Researcher: The target is a DUF4259 domain-containing protein from Sebaldella, possibly just one domain of it, and the binder is a helical minibinder of 66 residues.

Target sequence: MGAWGVRALDSDEGLDVFDEFTDYCIENDEIKMGDLLEHFKETGFLPEKPEEIDFLYDHTVMVLAELLEEYHKNGKVIINYENDDDEDIEEEITNISFDKENVSFLIEQISDILKPKDEMHETYELWEDSDSFQEWKEHNLVLLKTLKEIKDNL

Starting binder sequence: MLRRLERRFRDPDFLRRFFERMVDEAGLSPRARAYFQRAYDRGRFNPLLGKMLYRRYRRYQRRAAQ

In silico complex, binder last:
Amino acid sequence: MGAWGVRALDSDEGLDVFDEFTDYCIENDEIKMGDLLEHFKETGFLPEKPEEIDFLYDHTVMVLAELLEEYHKNGKVIINYENDDDEDIEEEITNISFDKENVSFLIEQISDILKPKDEMHETYELWEDSDSFQEWKEHNLVLLKTLKEIKDNL
Amino acid sequence: MLRRLERRFRDPDFLRRFFERMVDEAGLSPRARAYFQRAYDRGRFNPLLGKMLYRRYRRYQRRAAQ
């Protein structure tokens, strides 16, 4: 596992997703979650069919949920990138919009990821073999609770 | 610069050689390597996956320097 923390953002796969999210934010004036989800389907970060779920796809869902939690708590998400002059830029993203349907999708996917012995979602089994399994599971249960609170306030 | 590399990825021969050169240099886990290899074998290794592989390589190198 290329990870040093239990967040999806603390993994190589999670950083792949976050890099694409960062590029999307640079190229778009508004971040509408529905449009972002379609972008991820078009670029292979999410499946077009449910039975096509792969290791990267779980991380896409988990990263989006973690970013939404950050946005909910702080009113922003911080992105970092290099501009054309090789300068490190830190930018606050404050224009993310989402609806109940978007949040329900994330809730459903996180719930499925947490099911043991789900051959479609191999992430559970990979973490089950690690010393950090209980911490990982608790992180995602807290994330799921936060998503439900977000949905209820929409 | 990543933008220059992304433009070069539009050349299919360059993108193919990039995959072949880099897939074993990016510190990929067996599952991640299989993912990139499947895309390559199916003719679906595209400029976006090239960008992703490059960023994996850069992160791997930065970790090795620590």

What is the site like?

Modeller: It spans helices and loops. One helical stretch of the target displays D12, E13, D16, D19, E20 and D23, and the site also includes T43, F45, D54, F55 and L56. All structures and binding effects here are computed estimates, with no experimental test behind them.

Researcher: Binder R56, in helix 4, lies against target D12 and D16 and forms salt bridges with E13 and D16. What happens to binding in the R56Y design?

Modeller: It is predicted to fall sharply, and the complex has no reliable placement. Tyrosine has no positive charge and a rigid ring, so it probably cannot replace arginine's reach across these carboxylates.

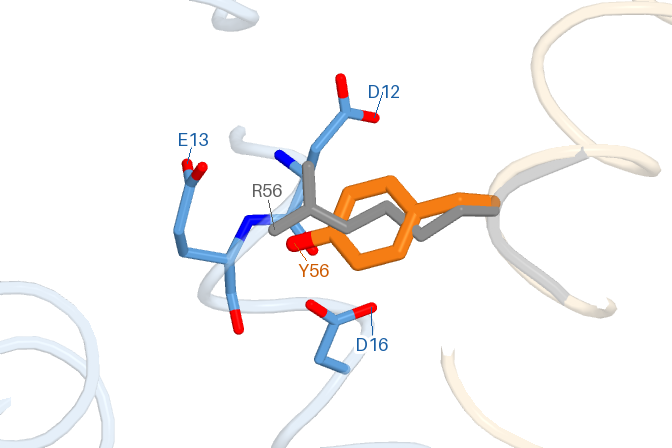
R56Y is overlaid on the earlier pose near target D12, E13 and D16, with the old side chain gray, the new one orange and target residues blue. In every panel, a dashed line is a polar contact in that particular model; the text goes by what most predictions agree on, which may be fewer bonds.

Researcher: Binder M52, also in helix 4, rests on target D16 and F45. Is M52F worse at binding than the baseline, our best design so far?

Modeller: Yes, far worse in the prediction, with no dependable pose. Phenylalanine is still hydrophobic, but its ring may be too bulky for a space that flexible methionine can follow.

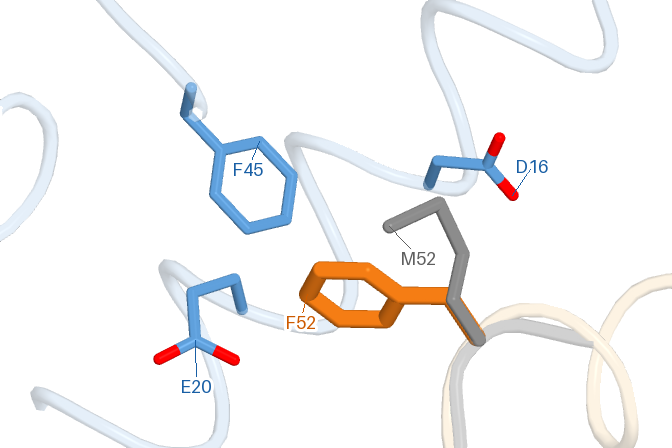
M52F is overlaid on the earlier pose beside target D16, E20 and F45.

Researcher: Binder Y35, in helix 3, sits against target D54 and L56. Should I worry that Y35R might wreck binding?

Modeller: No, it is predicted to improve binding, and it joins the baseline. R35 keeps the contact with target L56, forms a salt bridge with D54 and hydrogen bonds to the backbone of G44. Binder R38 loses its own bridge to D54. Arginine probably suits this spot because its stem can pack while its tip makes polar contacts.

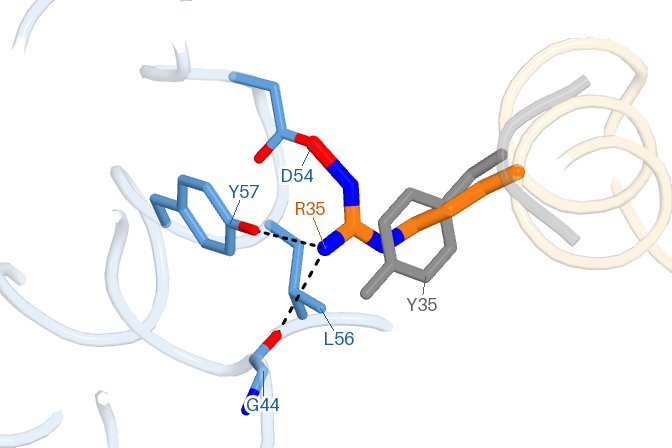
Y35R is shown with target G44, D54, L56 and Y57.

Researcher: Binder R59, in helix 4, pairs with target D12, D16 and D19, touches L15 and hydrogen bonds to the D12 backbone. Does R59G raise, lower or preserve binding?

Modeller: It lowers predicted binding greatly, leaving the docking uncertain. Glycine offers no side chain to the acidic cluster and may also loosen the helix.

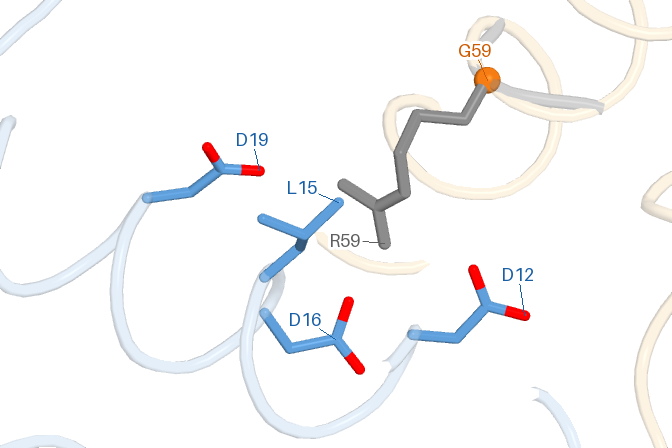
R59G is overlaid on the earlier pose near target D12, L15, D16 and D19.

Researcher: Binder R31, in helix 3, lies on target F55 and L126 and pairs with E122, while R56 bridges target E13 and D16. What happens with R31F/R56E?

Modeller: Binding is expected to drop steeply, and no trustworthy pose emerges. Both positive charges go, and E56 would face the target's acids. Repulsion is plausible, though this design cannot separate the mutations.

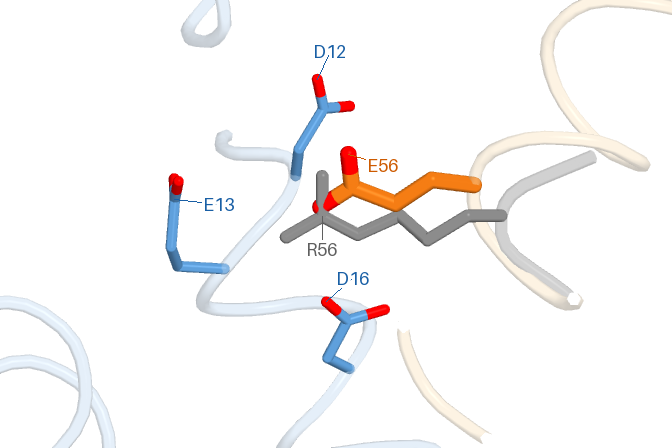
R56E is shown with target D12, E13 and D16.

Researcher: In the baseline, binder L48 in helix 4 contacts target T43. Is L48Y worse at binding?

Modeller: No, it is predicted to be better, and it is carried forward. Y48 keeps T43 and also reaches target E20 and H39. The larger ring, with its polar hydroxyl, probably covers this partly polar surface more fully. The gain comes despite binder E6 now sitting near the like charge of target D23.

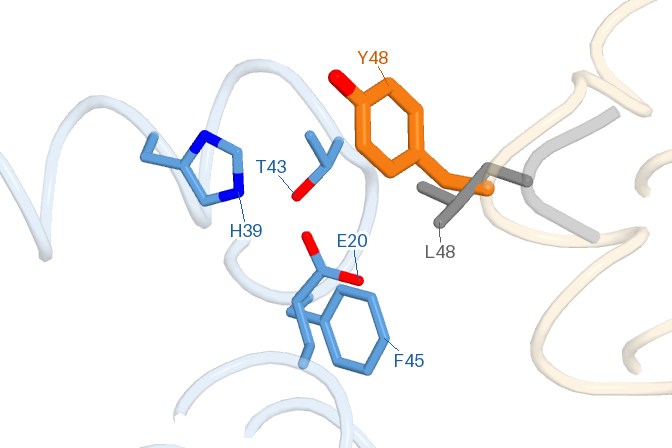
L48Y is shown with target E20, H39, T43 and F45.

Researcher: Binder R55, in helix 4, lies along target D19 and forms a salt bridge with D23. I'm worried R55H might hurt binding. Should I be?

Modeller: Yes, binding is predicted to worsen greatly. H55 still touches D19, but its link to D23 becomes a hydrogen bond. Binder R59 also loses its bridge to target D12, while binder R58 gains one to target E82. Shorter and mostly neutral, histidine is probably a poor match for this acidic stretch.

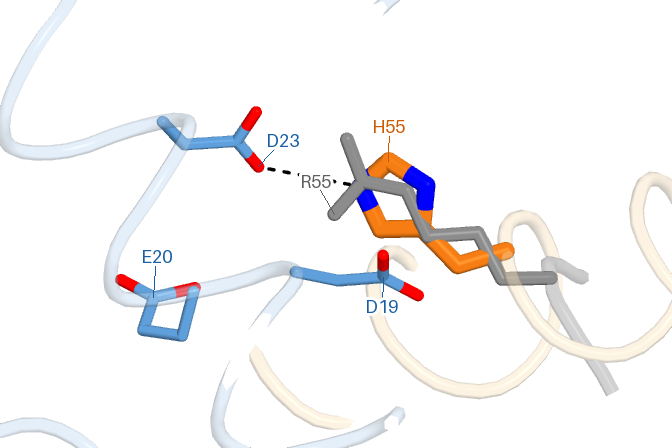
R55H is shown with target D19, E20 and D23.

Researcher: Binder R63, late in helix 4, touches target W4 and pairs with D12, and R31 still meets target F55, L126 and E122. Does R31A/R63M raise, lower or preserve binding?

Modeller: It lowers it by a wide margin in the prediction. Neither new residue keeps a stable contact, and binder R35 switches its salt bridge from target D54 to E13. Losing charge and packing in separate regions may shift the binder, but neither mutation can be blamed individually.

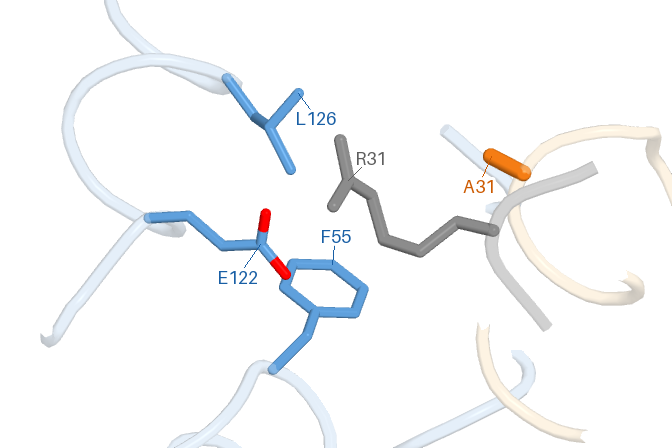
R31A is shown with target F55, E122 and L126.

Researcher: Binder S29, in a loop, and L49, in helix 4, make no consistent contact with the target. What happens with S29D/L49Q?

Modeller: Binding is predicted to go up, so both enter the baseline. Q49 hydrogen bonds to the backbone of target T43, which a leucine side chain cannot do. D29 sits near target E13, a pairing of like charges that would normally be unfavorable. The hydrogen bond may explain the gain, but neither mutation is seen alone.

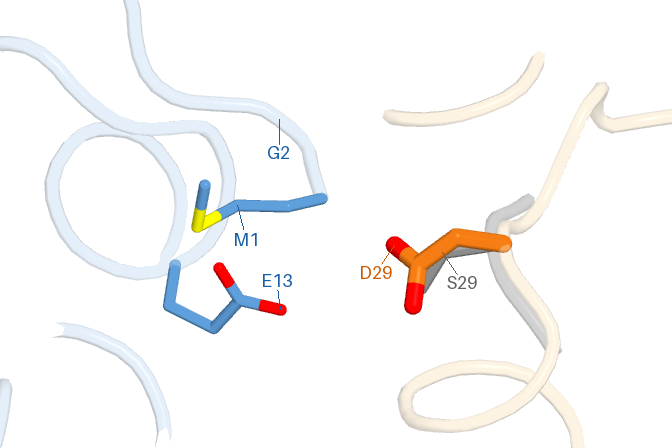
S29D is shown with target M1, G2 and E13.

Researcher: Binder R56 retains its contacts with target D12, E13 and D16. Is R56Q worse at binding than the baseline?

Modeller: Yes, it is predicted to be much worse, and its placement is unresolved. Glutamine can donate hydrogen bonds, but it is shorter and neutral, so polarity alone seems insufficient here.

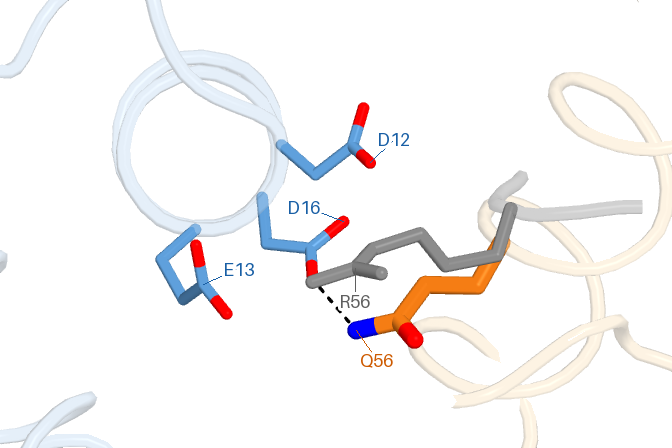
R56Q is shown with target D12, E13 and D16.

Researcher: In the current baseline, binder R38 in helix 3 again has a salt bridge with target D54. Should I worry about R38K?

Modeller: No, predicted binding is about the same, and the baseline keeps R38. K38 makes no lasting contact with the target, which suggests that this bridge contributes little.

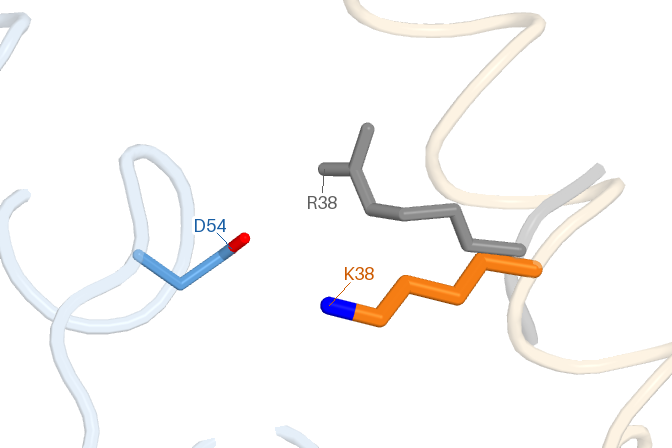
R38K is shown with target D54.

Researcher: Consider R56H/R59Y. Between them, these binder arginines pair with target D12, E13, D16 and D19, and R59 touches L15. Does the change raise, lower or preserve binding?

Modeller: It lowers predicted binding severely, with no convincing pose. The rings probably cannot reproduce the arginines' network of charge pairs, though their separate effects are unknown.

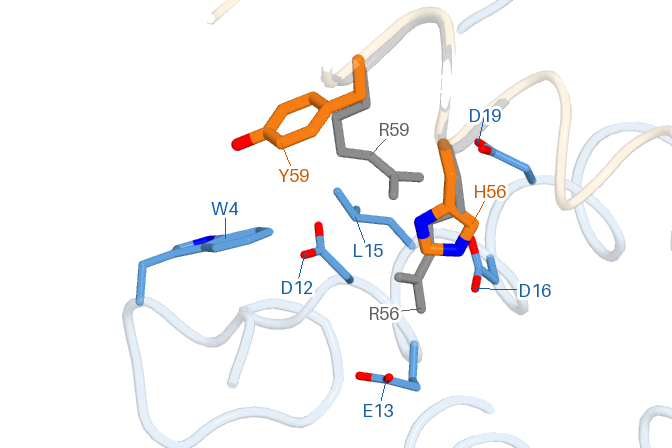
R56H/R59Y is overlaid on the earlier pose near target W4, D12, E13, L15, D16 and D19.

Researcher: What happens with R56E alone, replacing the binder arginine that bridges target E13 and D16?

Modeller: Binding is expected to fall steeply, again without a reliable pose. A carboxylate here would probably repel the target's acids. R56E is therefore enough to cause a large predicted loss, and the effect of R31F remains unknown.

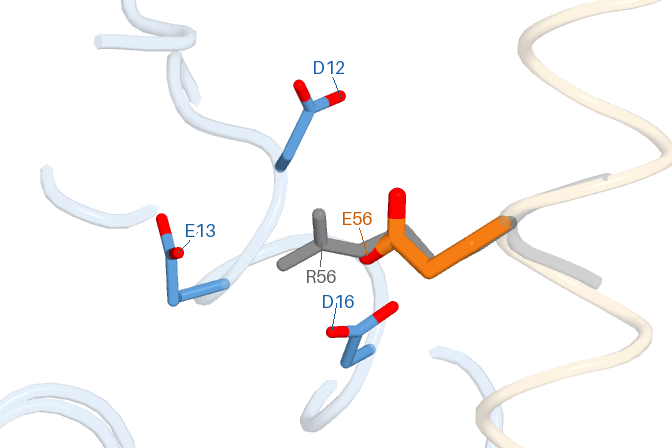
R56E is overlaid on the earlier pose near target D12, E13 and D16.

Researcher: Binder Y48 covers target E20, H39 and T43, while M52 now contacts target D16, F45 and L56. Is Y48N/M52I worse at binding?

Modeller: Yes, it is predicted to be worse, and the baseline stands. N48 keeps only T43, I52 keeps D16 and F45 but misses L56, and binder Q49 loses its hydrogen bond to T43. The shorter side chains probably cover too little surface, although the loss cannot be divided between them.

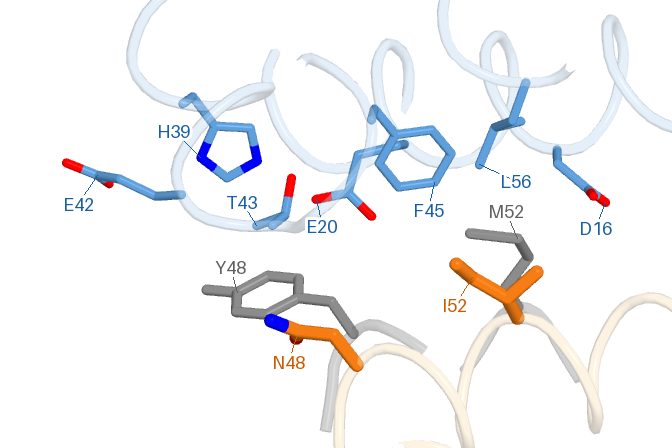
Y48N/M52I is shown with target D16, E20, H39, E42, T43, F45 and L56.

Researcher: Binder R56 lies against target D12 and D16 and pairs with E13 and D16. Should I worry that R56K might damage binding?

Modeller: Yes, a large loss is predicted. K56 still lies against D16 and pairs with it, but loses D12 and E13. Since the charge is preserved, the position seems to need arginine's broad guanidinium group, which can engage neighboring acids together.

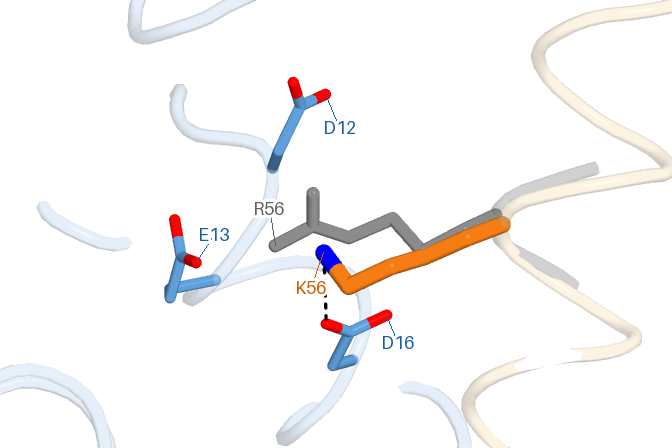
R56K is shown with target D12, E13 and D16.

Researcher: Binder A32, in helix 3, only grazes target E13. Does A32L raise, lower or preserve binding?

Modeller: It lowers predicted binding greatly. L32 just brushes target D16, binder R35 gains packing and a hydrogen bond with target Y57, and binder Q49 loses its bond to target T43. The extra bulk may nudge the binder out of position, but these contacts don't explain so large a loss.

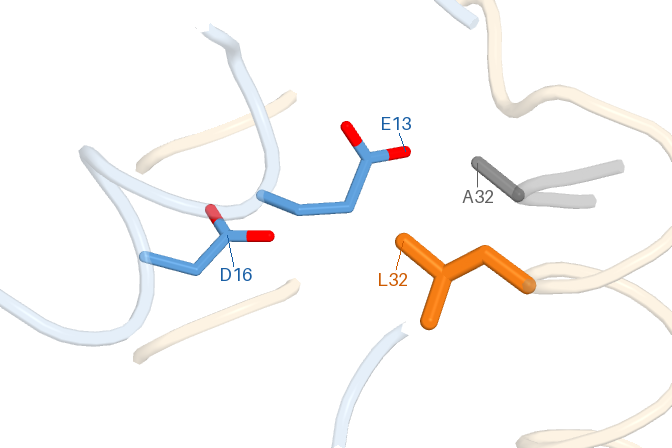
A32L is shown with target E13 and D16.

Researcher: Which design is best overall?

Modeller: The one carrying S29D/Y35R/L48Y/L49Q. It is predicted to bind far better than the start, and its modelled interface is confident.

Final binder sequence: MLRRLERRFRDPDFLRRFFERMVDEAGLDPRARARFQRAYDRGRFNPYQGKMLYRRYRRYQRRAAQ

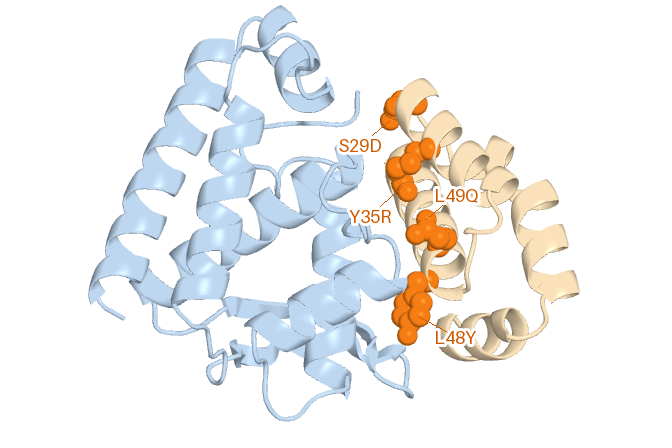
The final complex shows the target in pale blue and the binder in pale orange, with side chains that differ from the start as orange spheres.

Researcher: What does this target want from a binder?

Modeller: The predictions favor arginines at binder positions 55, 56 and 59, facing the target's acidic stretch from D12 to D23. Position 56 is the clearest case, since even lysine falls well short. Beside them, the predictions favor flexible methionine at 52 against target F45, tyrosine at 48 across target E20, H39 and T43, and arginine at 35 against target D54 and L56. Glutamine at 49 supplies a hydrogen bond to the target backbone, though its benefit is seen only together with D29.

Binder R31 and R63 look worth keeping, on evidence from combined mutations, while position 38 tolerates lysine. The predictions argue against neutral or acidic replacements for the central arginines, a bulky ring at 52, leucine at 32, and shortening 48 and 52 together.